The target was effector-associated constant component EACC1 from Streptomyces.

Target sequence: MMPYRLAIAAPDHAGSRSLQQLAEWLRGDEQVGDHAEVDLVAAPIEEGDMGSAFDAVQVVVDEGFQLANLLLAVATWRRTTPVKPGVVIERNGVRVTVDTDDPEKIAQIAEALSDAS

Starting binder sequence: SERKLRQARRDALRYVEETRGDNELFIQPFLRLQQAKIDAVGSRRERRRLQRRLRRAERSLYRGLRQNIAKLTPVSLRQADERHAAEEAAAGS

Computed backbone of the complex, before any changes:
Amino acid sequence: MMPYRLAIAAPDHAGSRSLQQLAEWLRGDEQVGDHAEVDLVAAPIEEGDMGSAFDAVQVVVDEGFQLANLLLAVATWRRTTPVKPGVVIERNGVRVTVDTDDPEKIAQIAEALSDAS
Amino acid sequence: SERKLRQARRDALRYVEETRGDNELFIQPFLRLQQAKIDAVGSRRERRRLQRRLRRAERSLYRGLRQNIAKLTPVSLRQADERHAAEEAAAGS
């Protein structure tokens, strides 16, 4: 079974500072940081010809249940900023956007990402 | 003023409590969906294995909720203090 490798970008309001803050937030979360590898990477999530494409936070988790803790942490991090930046999460070619605080929609995102093969 | 600062802090704590509620509204349906998937597994041995993993996941999710709230609370209070100070500076000049 391959681990869950996810890339998280914040293209609308992010600079590398926002992604650095997200990585720090995730590493400090016991349920994420103790069970996942969190790295700041320069690779773009979106396909394109932009050499200055958005930086991303890469997260590697071993189980789909850990994905739910990741999403709770990301959703809470969004609430630490006034603008609540939208994020794009990509796994295995499946891209989803978190731009809402609606917990039902966030649960649907968790299922979509865990089902991506 | 002191009264406006206290109100700003109360609003921040209400926002934190809304976040706690949203975390619970995420966790409960997520666990129900996972339970339904387990119930559909034909093997009794595999159902028991998955059930143990789900109990572990449940504990982890509720710990994550508590940590999210503990981390958000001081941030929200600090932001309320900063907004109030900025508003007083703008109004006082």

All structures and binding effects described here were computed, not measured.

The binder mutation Asn68Tyr was a large predicted loss for binding. In the parent sequence, the best design so far, Asn68 on helix 2 hydrogen-bonded to target Thr76 and the backbone of target Leu72. The mutant could not be placed reliably on the target, perhaps because the aromatic ring was too bulky for this site, and it was discarded.

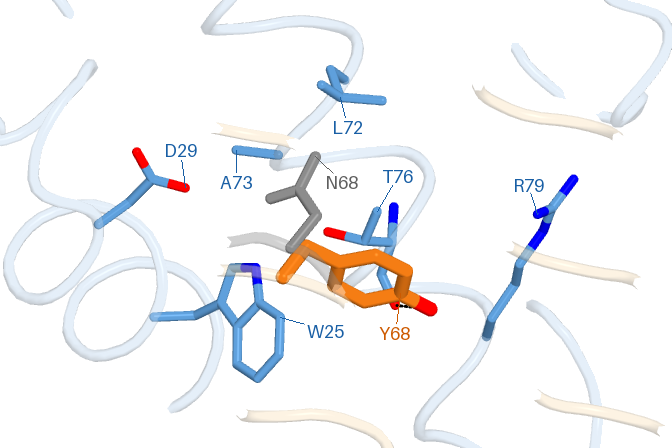
Asn68Tyr, with the old side chain in gray, the new one in orange and target residues, including Trp25, Leu72 and Thr76, in blue. Throughout, dashed lines are the polar contacts of just the one model drawn; only those that persist from model to model count as bonds in the text.

In silico, Leu61Met with Asn68Asp sharply lowered affinity for the target. On helix 2, Leu61 had rested against target Ala68 and Asn69, but the mutant gave no dependable bound structure. Aspartate keeps the shape of asparagine while losing its hydrogen-bond donor and adding a charge near target Asp29. That may have been the problem, although the methionine could also have contributed.

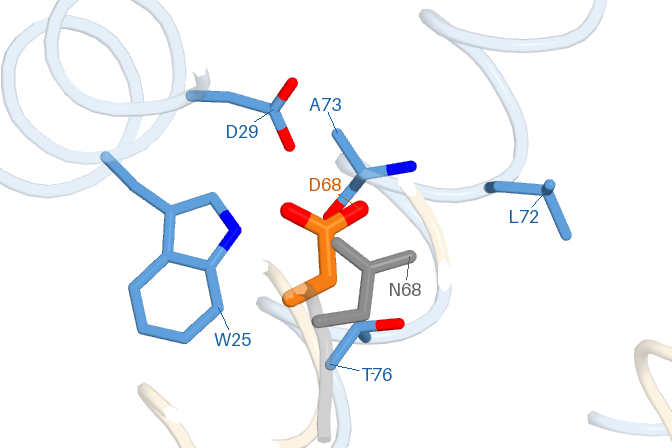
Asn68Asp overlaid on the parent pose, near target Trp25, Asp29, Leu72 and Thr76.

With Asp22Glu and Asn68Leu, predicted binding deteriorated greatly versus the parent sequence. On helix 1, Glu22 kept the salt bridge to target Arg79 but lost contact with target Pro103. Binder Leu68 lay against target Trp25, Leu72, Ala73 and Thr76 without the asparagine's hydrogen bonds. The added nonpolar contact apparently did not make up for what the two mutations removed.

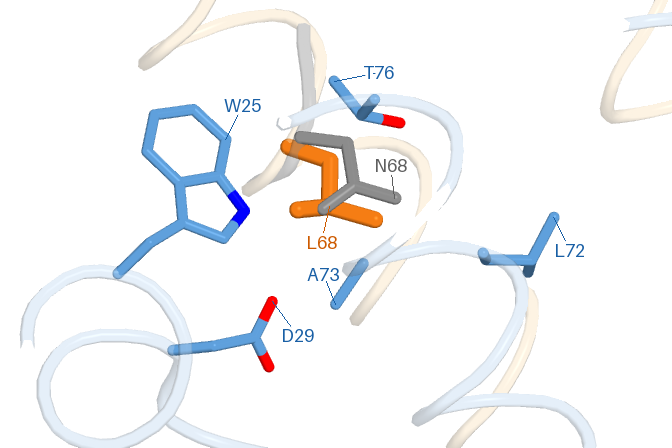
Asn68Leu among target Trp25, Asp29, Leu72, Ala73 and Thr76.

The helix 1 combination Arg14Glu, Leu25Ala and Gln34Glu was a predicted gain for binding and became the parent sequence. Position 14 had no lasting target contact before or after, Ala25 still met target Pro103, and Glu34 lost the glutamine's contact with target Phe65. These contacts did not explain the gain. Reducing the positive charge of this arginine-rich binder may have helped.

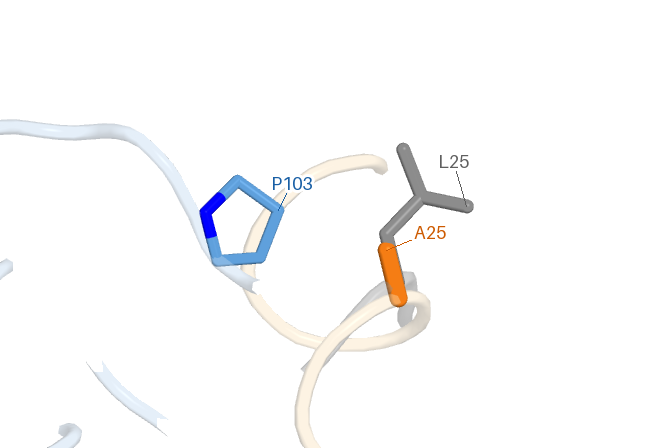
Leu25Ala beside target Pro103.

Pro29Ser raised the computed affinity and was carried forward. The proline had made no stable target contact, and the serine only grazed target Glu104 and Ala107. Nearby, however, binder Asn23 gained a hydrogen bond to target Thr76, while binder Phe26 and Phe30 reached target Pro103 and Ala110, respectively. Proline interrupts helical hydrogen bonding, so its removal probably let helix 1 settle better against the target.

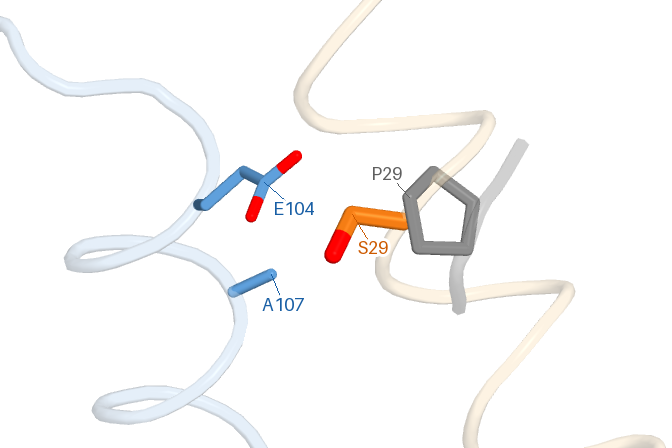
Pro29Ser with target Glu104 and Ala107.

With Lys37Leu, Arg53Ile and Leu65Glu, modelled binding fell far below that of the parent sequence. Lys37 on helix 1 had formed salt bridges with target Glu111 and Asp115. On helix 2, Arg53 had paired with target Glu63, and Leu65 had brushed target Leu72. No reliable complex emerged, plausibly because the charge pairs were removed, though the mutations were not tested separately.

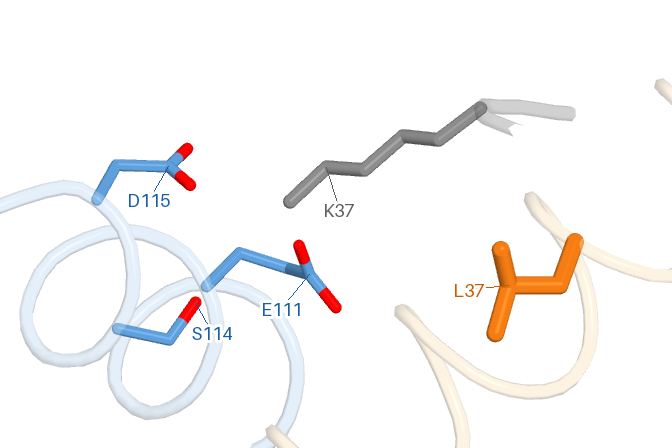
Lys37Leu overlaid on the parent pose, with target Glu111, Ser114 and Asp115.

Pro74Glu was predicted to be binding-neutral and was not kept. Neither residue at this helix 2 position made a persistent target contact. Elsewhere, the hydrogen bond from binder Tyr15 to target Lys84 and the salt bridge from binder Arg53 to target Glu63 disappeared, suggesting that neither was essential.

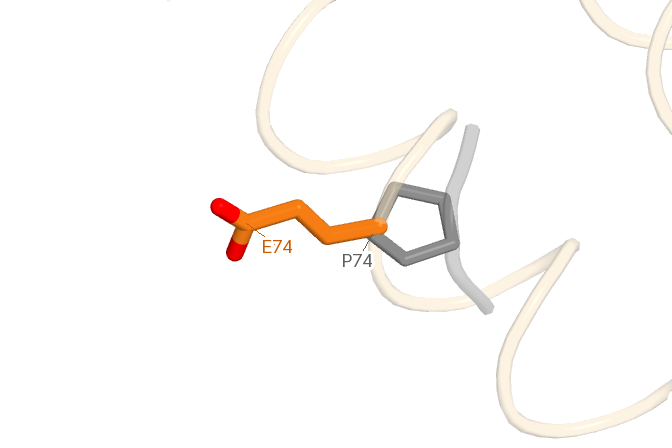
Pro74Glu, with no target residue close enough to be drawn.

In silico, Ile27Phe with Leu72Thr lowered affinity substantially. On helix 1, Phe27 made fuller contact with target Leu72 than the isoleucine had. The binder's own Leu72, on helix 2, had spanned target Thr76, Arg79 and Thr80, whereas the shorter, more polar threonine reached only Thr80. This lost packing was a likely cause, although a cost from the larger ring could not be excluded.

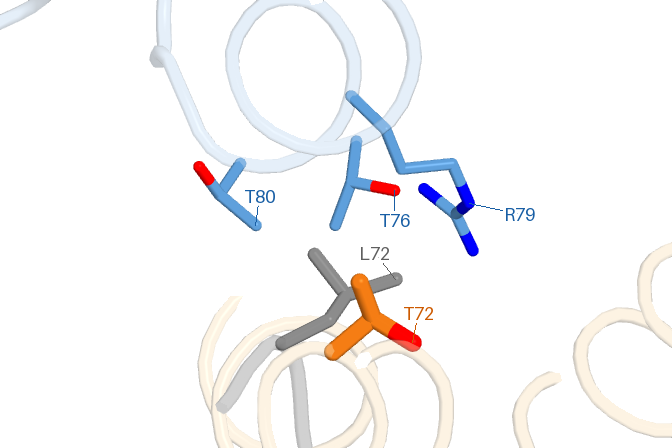
Binder Leu72Thr facing target Thr76, Arg79 and Thr80.

With Ala25Leu and Arg55Asp, predicted binding improved, and this mutant became the parent sequence. The restored Leu25 touched target Pro103, as alanine had, while binder Asp22, Phe26 and Ser29 gained contacts with target Pro103, Leu71 and Glu104, respectively. Position 55 on helix 2 had no sustained target contact in either form. Better seating of helix 1, a further drop in positive charge, or both could have been responsible.

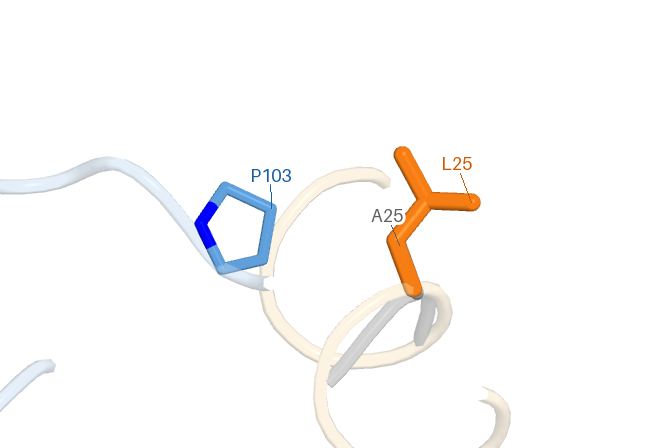
Ala25Leu beside target Pro103.

Arg63Glu with Gln67Met, both on helix 2, was binding-neutral in the model and was not retained. Glu63 stayed against target Gln31 but lost the arginine's hydrogen bond to it. Met67 kept contact with target Glu30 while giving up hydrogen bonds to the backbone of target Gly28 and Glu30. These polar interactions therefore appeared replaceable.

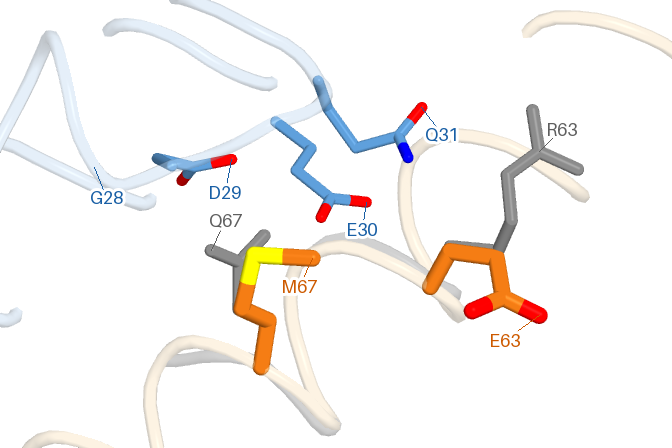
Gln67Met and Arg63Glu along target Gly28, Asp29, Glu30 and Gln31.

Phe26Tyr with Leu61Ile left computed affinity about the same, and the parent sequence stood. Binder Phe26 had occupied a hydrophobic patch of target Ala68, Leu71, Leu72, Pro103, Ile106, Ala107 and Ala110. Tyrosine kept all but the last and added a hydrogen bond to the backbone of target Ala68. Binder Ile61 retained target Ala68 but lost Asn69. Both conservative changes seemed to preserve enough packing.

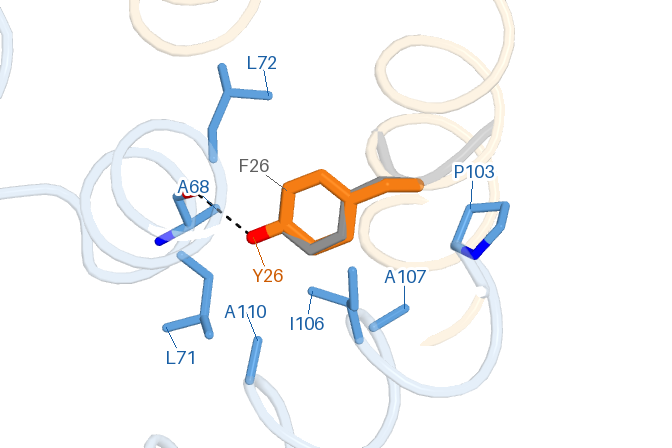
Phe26Tyr among target residues including Ala68, Leu71, Leu72 and Ile106.

With Glu34Thr, Leu65Arg and Gln67Glu, predicted binding deteriorated severely versus the parent sequence. Threonine removed a negative charge close to target Glu111, but arginine put a charge near target Leu72, and binder Glu67 would have faced the acidic target Asp29 and Glu30. Repulsion there would fit the earlier tolerance of neutral methionine, but without a trustworthy bound model the cause remained uncertain.

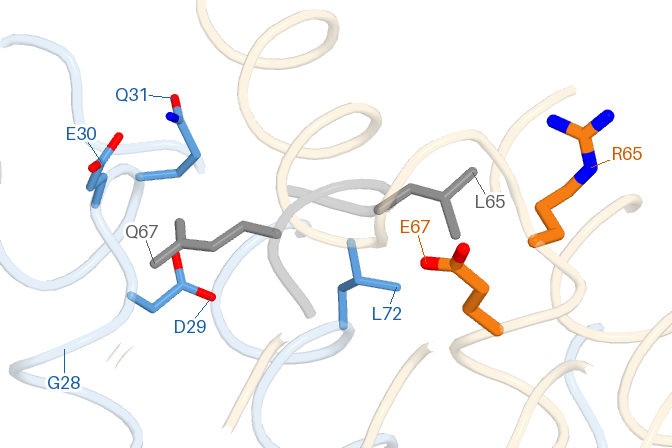
Gln67Glu and Leu65Arg overlaid on the parent pose, near target Asp29, Glu30 and Leu72.

Ser29Asn with Phe30Leu was neutral for predicted binding and was not adopted. Binder Ser29 had rested on target Glu104, whereas asparagine only skimmed target Pro103, Glu104 and Ala107. Binder Leu30 exchanged the ring's contacts with target Ala68 and Ala110 for target Glu111. The contacts did not explain why this thinner packing was tolerated.

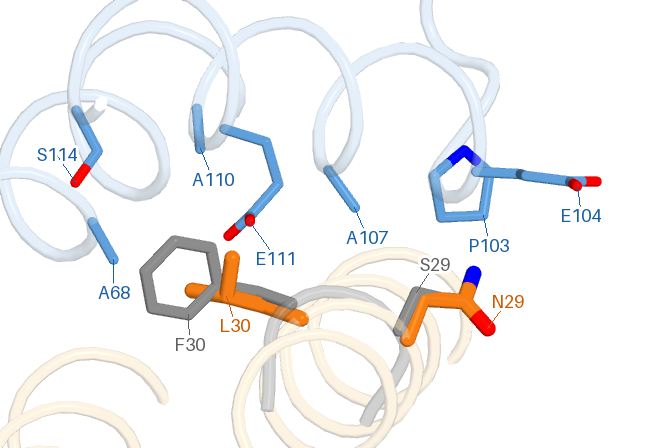
Phe30Leu and Ser29Asn near target Ala68, Glu104, Ala107, Ala110 and Glu111.

In silico, Leu33Gln did not appreciably alter affinity, so leucine stayed. On helix 1 it had covered target Ala107, Gln108 and Glu111, of which glutamine kept only Glu111. This partly polar surface apparently accepted either a hydrophobic side chain or an amide.

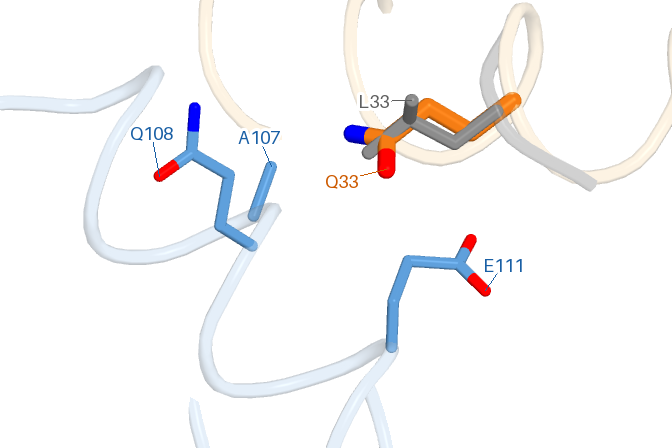
Leu33Gln with target Ala107, Gln108 and Glu111.

With Phe30Leu alone, predicted binding deteriorated versus the parent sequence. Leucine again met target Glu111 instead of Ala68 and Ala110, and binder Phe26 also lost target Ala110. The aromatic ring probably bridged the two alanines better. The earlier neutral result suggested that binder Asn29 could offset this cost, although the contacts did not show how.

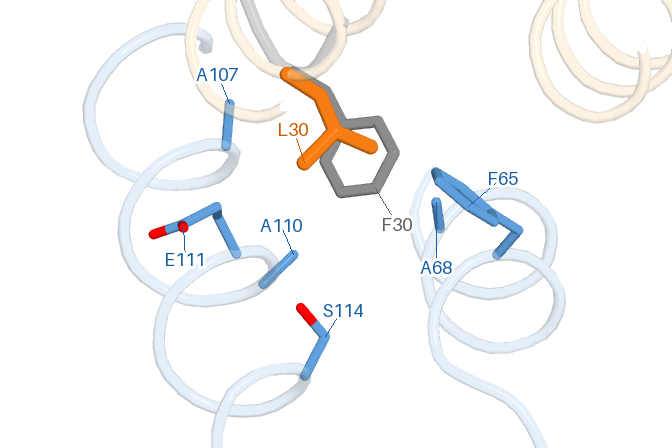
Phe30Leu near target Phe65, Ala68, Ala110 and Glu111.

The combination Phe26Leu, Lys37Leu and Asn68Lys was a large predicted loss for binding. Binder Leu26 reached only target Leu72, Pro103 and Ile106 within the hydrophobic patch, and binder Leu37 lost the salt bridges to target Glu111 and Asp115. Binder Asn68, which in this parent hydrogen-bonded to target Trp25 and Asp29, gave way to a lysine that paired with Asp29. The new salt bridge evidently did not compensate, but no single mutation could be blamed.

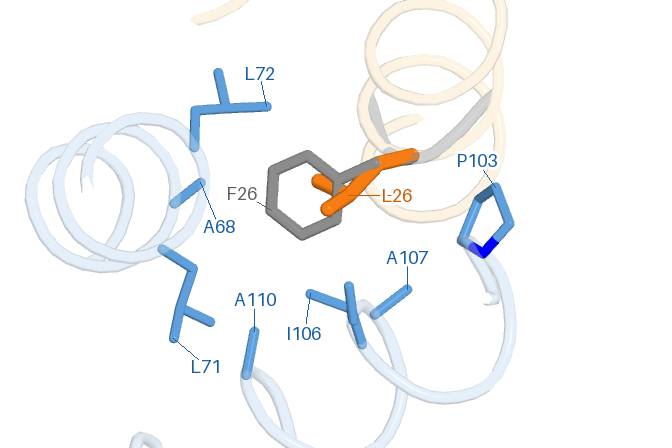
Phe26Leu among target residues including Leu71, Leu72, Pro103 and Ile106.

Asp22Pro greatly lowered the computed affinity. Proline abolished the salt bridge to target Arg79 and scarcely reached target Pro103. Binder Thr19 and Asn23 also lost their hydrogen bonds to target Arg79 and Thr76, respectively, suggesting that the mutation distorted helix 1 as well as removing a charge.

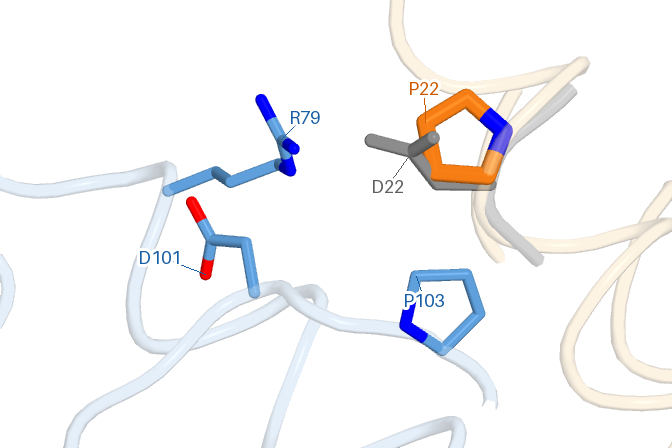
Asp22Pro with target Arg79, Asp101 and Pro103.

The best design overall carried Arg14Glu, Pro29Ser, Gln34Glu and Arg55Asp, with Leu25 restored. It was predicted to bind far better than the starting design, through a confidently modelled interface.

Final binder sequence: SERKLRQARRDALEYVEETRGDNELFIQSFLRLEQAKIDAVGSRRERRRLQRRLDRAERSLYRGLRQNIAKLTPVSLRQADERHAAEEAAAGS

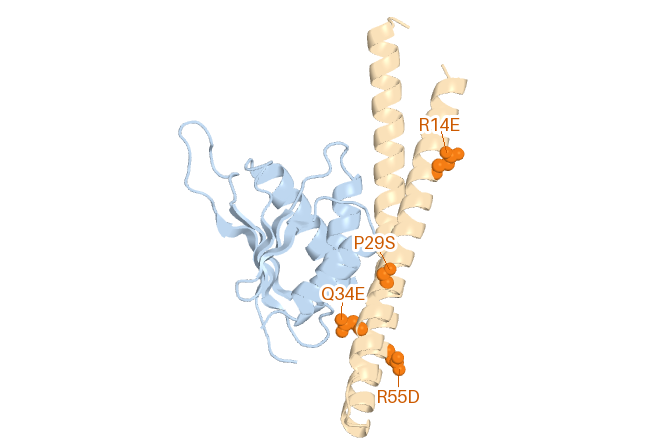
The final complex, with the target in pale blue, the binder in pale orange and side chains that differ from the start as orange spheres.

On binder helix 1, the predictions favored an aromatic residue at 26, phenylalanine or tyrosine, in the hydrophobic patch around target Leu72 and Ile106, with Phe30 spanning target Ala68 and Ala110. Complementary charges flanked this core: binder Asp22 against target Arg79, and binder Lys37 against target Glu111 and Asp115. On helix 2, they favored the small neutral amide of Asn68 near target Trp25, Asp29 and Thr76, and a leucine at 72 across target Thr76, Arg79 and Thr80. Support for binder positions 26, 37 and 72 came only from combined mutations, as did the apparent benefit of less positive charge away from the interface. Binder positions 33, 63 and 74 were more permissive.

The predictions disfavored proline at binder positions 22 and 29, smaller side chains in the aromatic core, and every mutant that replaced Asn68. Less certainly, they argued against a charge at binder position 65 or an acid at 67, opposite target Asp29 and Glu30.